Redesigning a nanobody against a gp18 domain protein

The starting design is a 125-residue nanobody modelled against a cyanophage baseplate Pam3 plug gp18 domain-containing protein from Alphaproteobacteria.

Target: MATIIPFNQSPTANFQFEATFDGKSYIVIVTWNLFGQRFYVNIYDTTGVLILSMPMIGSPDTKDISLTAGYFTTKLVYRVKSNNFEVI

Starting design: QVQLQESGGGLVQPGGSLRLSCAASGFTISDYSMGWFRQAPGKEREFVAASSGSGRVKNYADSVKGRFTISTDNAKNTVYLQMNSLNSGDTAVYYCAASRDKYRVINLESDVDYWGQGTQVTVSS

Here is the predicted structure of the unmutated complex.
């Protein structure tokens, strides 16, 4: 079952949550890239080392486009329609 | 009957630590999203921390990130808030919160189905 995290934008701080990927804790930070004019999803380990950074590619309700593909078997999906992240 | 009972509040010096406990009865905490809110005098109640039922996702308010940790002990049906590096801005009544949807991490007051009665934390220099 997916765990749902509502995405909430703030003018004063980047959206952030802690999630378990492949049995270990990571910090997910969503940033607005002014140069590219889009959100990026950045995943750090607990010591602050950047593991991956990629555009926040949305998934339709019927397909999982994992933002962690190639790095983790745990999926991180952004659902455009509901404006939620899912950890699968 | 659902009940949430907080404990562990008190008076602490700046830079100090406290561990709040929330003992739940009438439900199993792993079937719920559990969280903590706080309310300072004259202010609105604000989100502090929450965990999904499985513990796979945790969310923290910006003002407490890196200092506070939410955790659970399913055997004791108890949720904890470990508070480190306390400052005067952390003075508030802290409330345990539960949402019936274990798959959706508490984020807002409107997500909360059950509240505890609160425990006072006072940070004084």
């Amino acid at each position: 079952m997916a765990t749902i995290i509502p995405f909430n934008q703030s003018p004063t701080a980047n959206f952030q949550f802690e999630a378990t990927f492949d049995g270990k804790s990571y910090i997910v930070i969503v940033t607005w890239n002014l140069f590219g004019q889009r959100f990026y999803v950045n995943i750090y380990d607990t010591t602050g080392v950047l593991i991956l950074s990629m555009p926040m590619i949305g998934s339709p309700d019927t397909k999982d486009i994992s933002l962690t593909a190639g790095y983790f078997t745990t999926k991180l999906v952004y659902r455009v329609k509901s404006n939620n992240f899912e950890v699968i | 009957q659902v009940q949430l009972q907080e404990s562990g509040g008190g008076l602490v010096q700046p830079g100090g630590s406290l561990r709040l406990s929330c003992a739940a009865s009438g439900f199993t905490i792993s079937d719920y999203s559990m969280g903590w809110f706080r309310q300072a005098p004259g202010k609105e109640r604000e989100f502090v921390a929450a965990s999904s039922g499985s513990g796979r996702v945790k969310n923290y308010a910006d003002s407490v990130k890196g200092r506070f940790t939410i955790s659970t002990d399913n055997a004791k049906n108890t949720v904890y808030l470990q508070m480190n590096s306390l400052n005067s801005g952390d003075t508030a009544v802290y409330y345990c919160a539960a949402s019936r949807d274990k798959y959706r991490v508490i984020n807002l007051e409107s997500d909360v189905d059950y509240w505890g009665q609160g425990t006072q934390v006072t940070v004084s220099s």

Numbering runs sequentially along each chain rather than by an antibody scheme, and residues are the binder's unless called the target's. In CDR2, R56 and K58 form backbone hydrogen bonds with target strand residues T20 and E18, while V57 rests against target T3, I5 and V87. In CDR3, Y103 and V105 pair with the backbone of target I4 on another strand. Framework residues D62 and K65 meet target A13 and Q16.

Every structure and outcome here is computed, and none comes from an experiment. Each trial modifies the working design, the best one so far.

1. What does S54Y+N107Q do, given that S54 only grazes target T3, and N107 target P6 and N8? Prediction: The variant underperforms badly in silico and is dropped. It has no reliable pose. Larger side chains may crowd these margins, but neither replacement is tested alone.

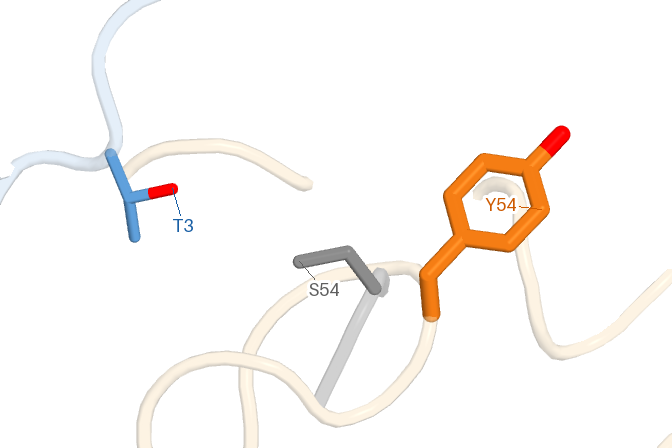
S54Y overlaid on the earlier pose near target T3, with the old side chain gray, the new one orange and the target blue. Dashes in these pictures mark polar contacts in a single prediction; the text follows the consensus of the predictions, so the two can differ.

2. K58 lies against target E18 and pairs with its backbone, so what follows from K58R? Prediction: Modelled affinity is essentially unchanged, and K58 stays. Arginine keeps those contacts and adds a salt bridge to target E18 and a hydrogen bond to target S25, while binder Y60 also meets target E18. The new polar bonds may only repay the cost of displacing water.

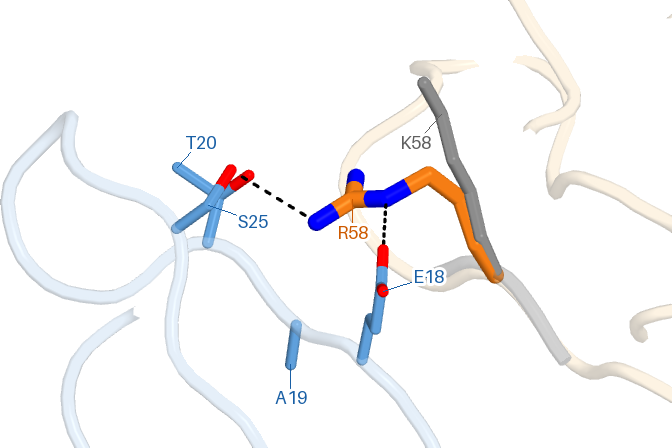
K58R beside target E18, A19, T20 and S25.

3. How does V57I+R104W fare, where V57 touches target T3, I5 and V87, and R104 in CDR3 covers target I4 and P6? Prediction: The modelled interaction gets much weaker, so the starting design stands. No dependable pose emerges. Extra bulk at either position could disturb the neighboring backbone pairing.

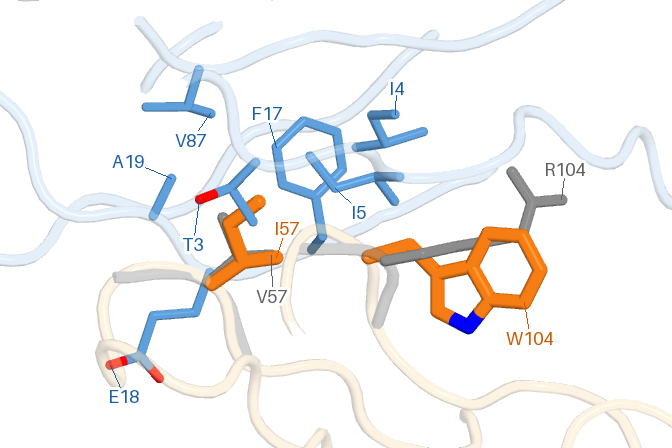
V57I+R104W overlaid on the earlier pose, with target residues including T3, I4, I5 and V87.

4. S54 skims target T3, while Y103 leans on target M1 and bonds to the backbone of target I4. What comes of S54Q+Y103I? Prediction: The pair is predicted to bind worse and is set aside. Its placement is uncertain, so contacts cannot explain the loss.

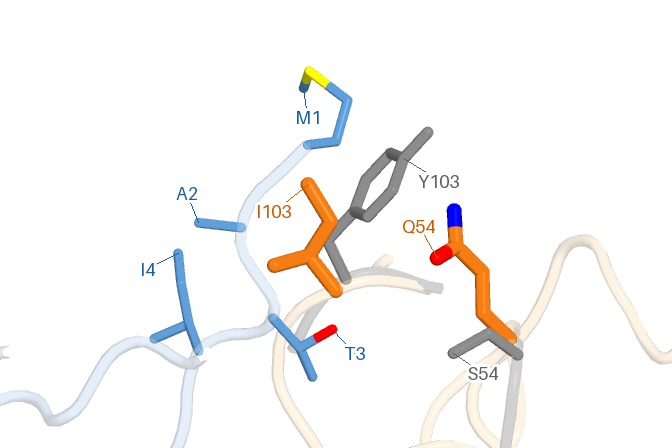
S54Q+Y103I overlaid on the earlier pose beside target M1, A2, T3 and I4.

5. What about S52G, at a CDR2 serine in faint contact with target T3? Prediction: Computed affinity decreases, and serine is retained. The nanobody sits differently, and G52 makes no consistent contact. Glycine's flexibility may loosen the loop's shape.

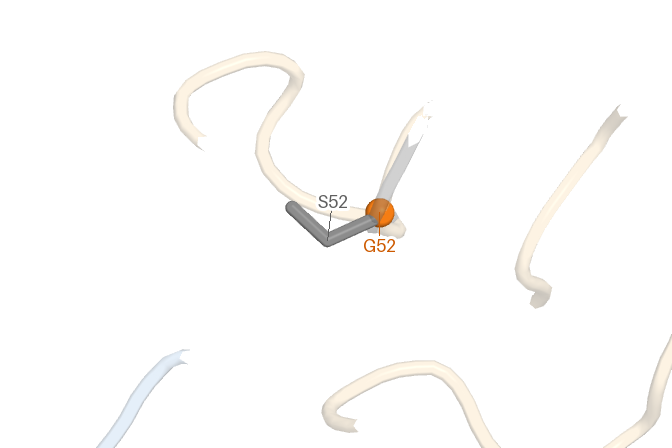
S52G, with the earlier binder overlaid on the variant's pose.

6. N59 in CDR2 just reaches target Q16 and F17. What happens with N59M? Prediction: The variant is predicted to bind far better and becomes the working design. M59 settles against target F15 and F17, and its flexible, nonpolar side chain probably suits these aromatic rings better than a polar amide does. Binder R56 and V57 gain contacts with target I88 and F17 respectively, and K65 hydrogen-bonds to target Q16, though K58 loses its packing against target E18.

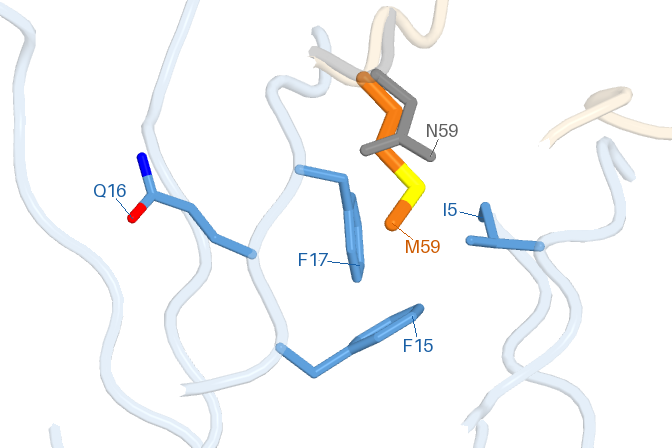
N59M beside target I5, F15, Q16 and F17.

7. V105 pairs with target I4 and touches target I5, while L108 in CDR3 rests on target P6. How does V105H+L108I compare? Prediction: Modelled affinity decreases sharply, and both replacements are discarded. The pose is unresolved. A bigger, more polar histidine may fit poorly beside target I5, though L108I could contribute.

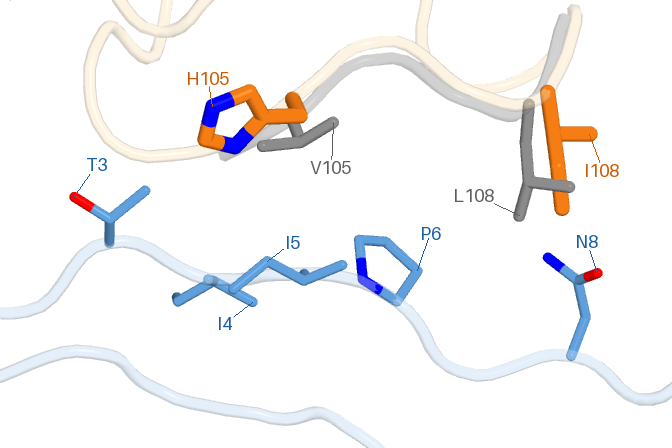
V105H+L108I overlaid on the earlier pose near target I4, I5, P6 and N8.

8. R56 hydrogen-bonds to target M1, T20 and V87 and lies along target V87 and I88, while N107 now rests on target P6 and bonds to its backbone. What is the effect of R56V+N107K? Prediction: It greatly underperforms the working design in silico and is not kept. No trustworthy pose is found. Valine cannot supply arginine's side-chain hydrogen bonds, a plausible cause that this pair does not isolate.

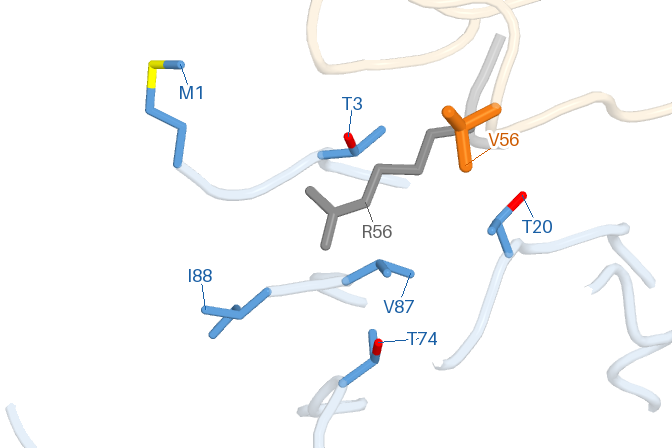
R56V overlaid on the earlier pose near target M1, T20, V87 and I88.

9. With R104 lying against target I4, what does R104L change? Prediction: It is expected to diminish binding severely, so arginine remains. The nanobody adopts another pose, with L104 on target F15. Arginine's long stem and charged tip may help specify the original placement.

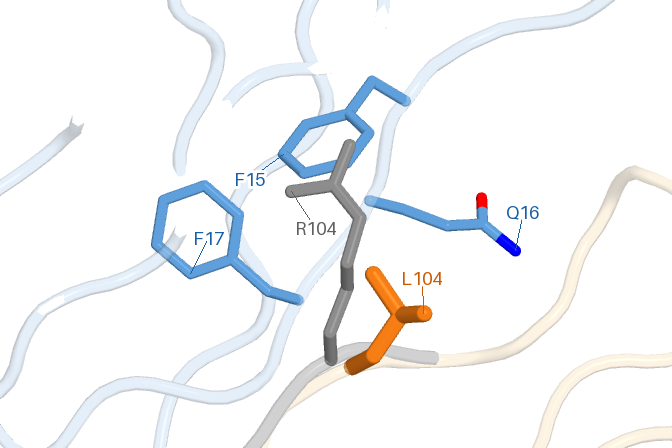
R104L near target F15, Q16 and F17, with the earlier binder overlaid on the variant's pose.

10. V57 contacts target T3, I5, F17 and V87, and N107 bonds to target P6. Where does V57A+N107H lead? Prediction: The modelled interaction holds about level, and the working design is unchanged. A57 keeps only target I5, and H107 brushes target P6 and N8. Binder M59 trades target F17 for I5, K58 regains packing against target E18, and R56 loses target I88 and a bond to target T20. These rearrangements may roughly offset one another.

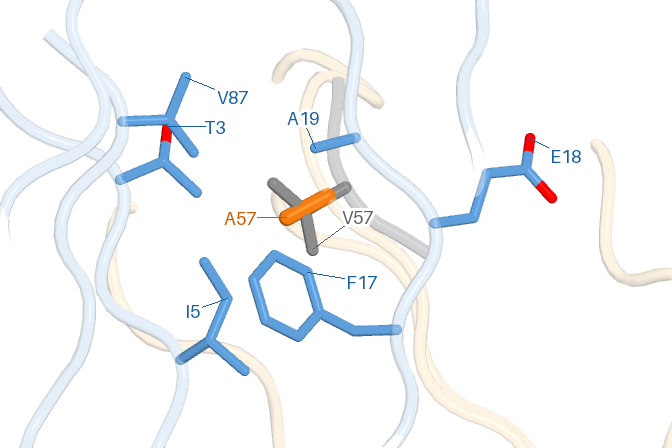
V57A among target residues including T3, I5, F17 and V87.

11. Y103 touches target M1 and pairs with target I4. What results from Y103D? Prediction: Computed affinity increases, and Y103D joins N59M in the working design. D103 keeps the backbone bond but gives up target M1, while binder R56 gains a hydrogen bond to target T3. The ring appears dispensable, and a small charged residue may suit this edge, although the contacts do not fully explain the gain.

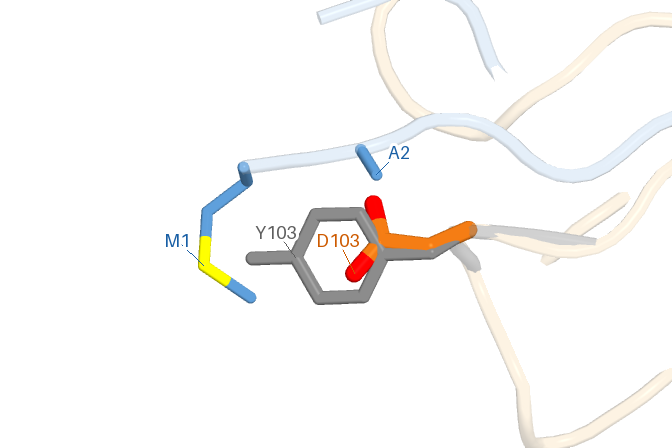
Y103D beside target M1 and A2.

12. What does V105K+L108I bring, with V105 engaging target I4 and I5, and L108 now only skirting target P6 and N8? Prediction: The variant is predicted to bind far worse and is rejected. K105 touches target I4 and P6 without the backbone bond, and I108 has no stable contact. Binder R56, M59 and R104 lose their contacts with target T3, F17 and I4 respectively. Lysine may disrupt the strand pairing, but L108I again prevents a clean attribution.

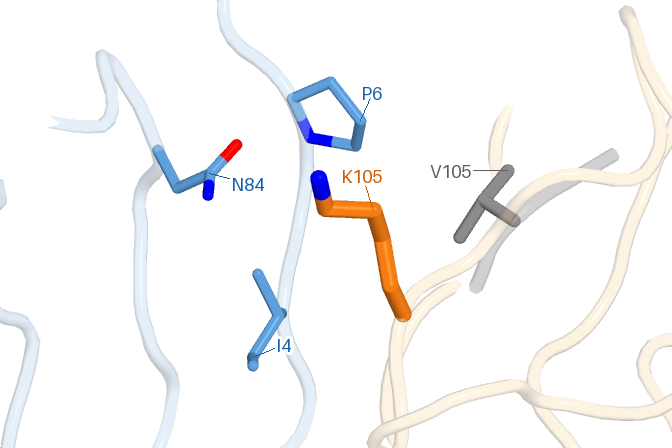
V105K near target I4, P6 and N84, with the earlier binder overlaid on the variant's pose.

13. R56 now hydrogen-bonds to target M1, T3, T20 and V87. How does R56F perform? Prediction: The modelled interaction gets far weaker, and R56 stays. The pose shifts, leaving F56 without a lasting contact. This single replacement suggests that the site needs arginine's reach and hydrogen-bond donors.

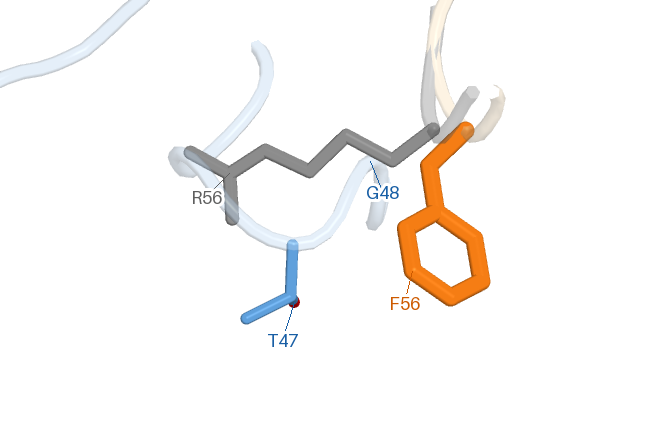
R56F near target T47 and G48, with the earlier binder overlaid on the variant's pose.

14. What if R56Q+V57P alters both that arginine network and the valine against target T3, I5 and V87? Prediction: Expected affinity decreases steeply, so neither is adopted. Q56 bonds instead to target E18, S25 and the backbone of target A19, while P57 touches target T3, I5 and A19. Target T20 and V87 drop out of their contacts, perhaps because glutamine is shorter and proline constrains the backbone.

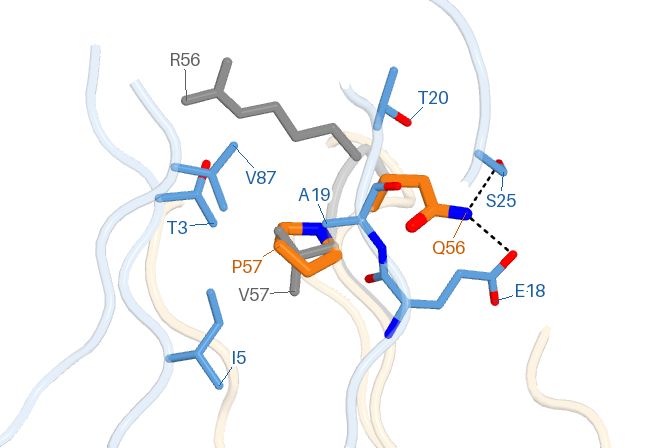
R56Q+V57P among target T3, I5, E18, A19, T20, S25 and V87.

15. V57 sits against target T3, I5 and V87, and D103 pairs with target I4. What is the result of V57H+D103V? Prediction: The pair underperforms heavily in silico and is left behind. It cannot be placed with confidence. Histidine may be too large for valine's niche, and losing the aspartate may also cost something.

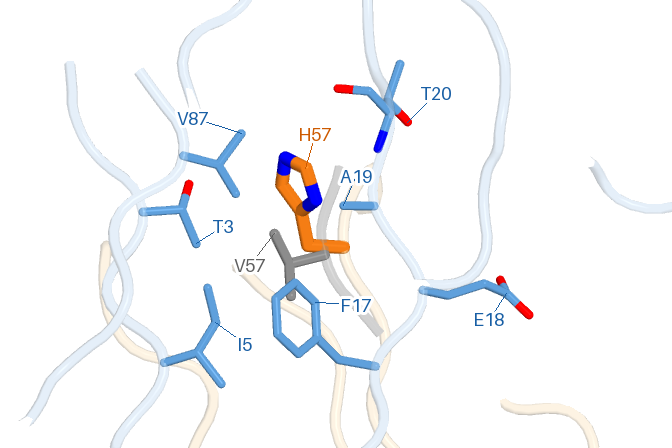
V57H overlaid on the earlier pose near target T3, I5, F17 and V87.

16. In CDR3, L108 lightly touches target P6 and N8, and D111 grazes target P6. What does L108E+D111Y do? Prediction: It is predicted to boost binding and enters the working design. Y111 rests on target P6, while E108 only brushes target N8. Aromatic rings often pack well against proline, and glutamate may suit a mostly exposed position, but their contributions cannot be separated.

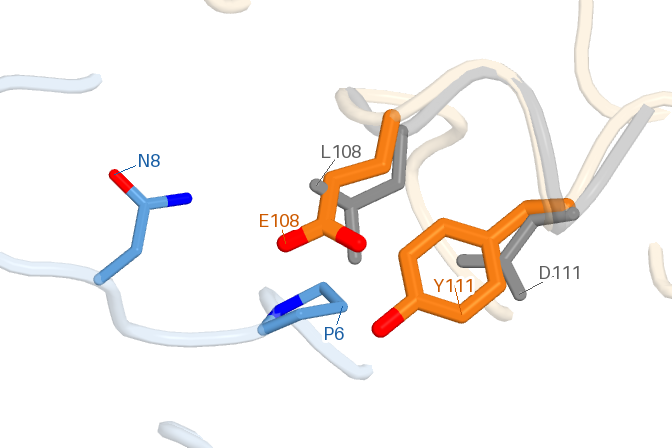
L108E+D111Y beside target P6 and N8.

The best design overall carries N59M+Y103D+L108E+D111Y. Its interface is modelled with confidence, and it is predicted to bind far better than the start.

Final design: QVQLQESGGGLVQPGGSLRLSCAASGFTISDYSMGWFRQAPGKEREFVAASSGSGRVKMYADSVKGRFTISTDNAKNTVYLQMNSLNSGDTAVYYCAASRDKDRVINEESYVDYWGQGTQVTVSS

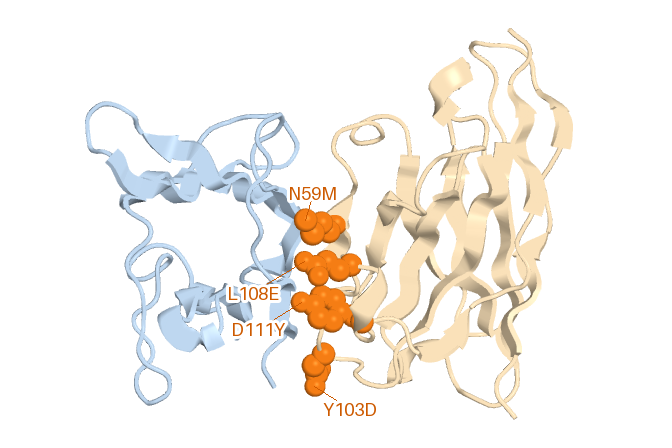
The final complex, with the target pale blue, the binder pale orange and side chains that differ from the start as orange spheres.

For this target, the predictions favor a binder that pairs backbone to backbone with two strands: positions 56 and 58 with target T20 and E18, and positions 103 and 105 with target I4. In CDR2 they favor arginine at 56 for hydrogen bonds to target M1, T3 and V87, a small nonpolar residue at 57, and especially methionine at 59 against target F15 and F17. Either lysine or arginine serves at 58. In CDR3 they favor aspartate at 103, arginine at 104, valine at 105 against target I5, and tyrosine at 111 on target P6 together with glutamate at 108.

They disfavor glycine at 52 and hydrophobic replacements for R56 or R104. On the less certain evidence of paired replacements, they also argue against enlarging 54 or 57, putting proline at 57, or placing a large polar side chain at 105.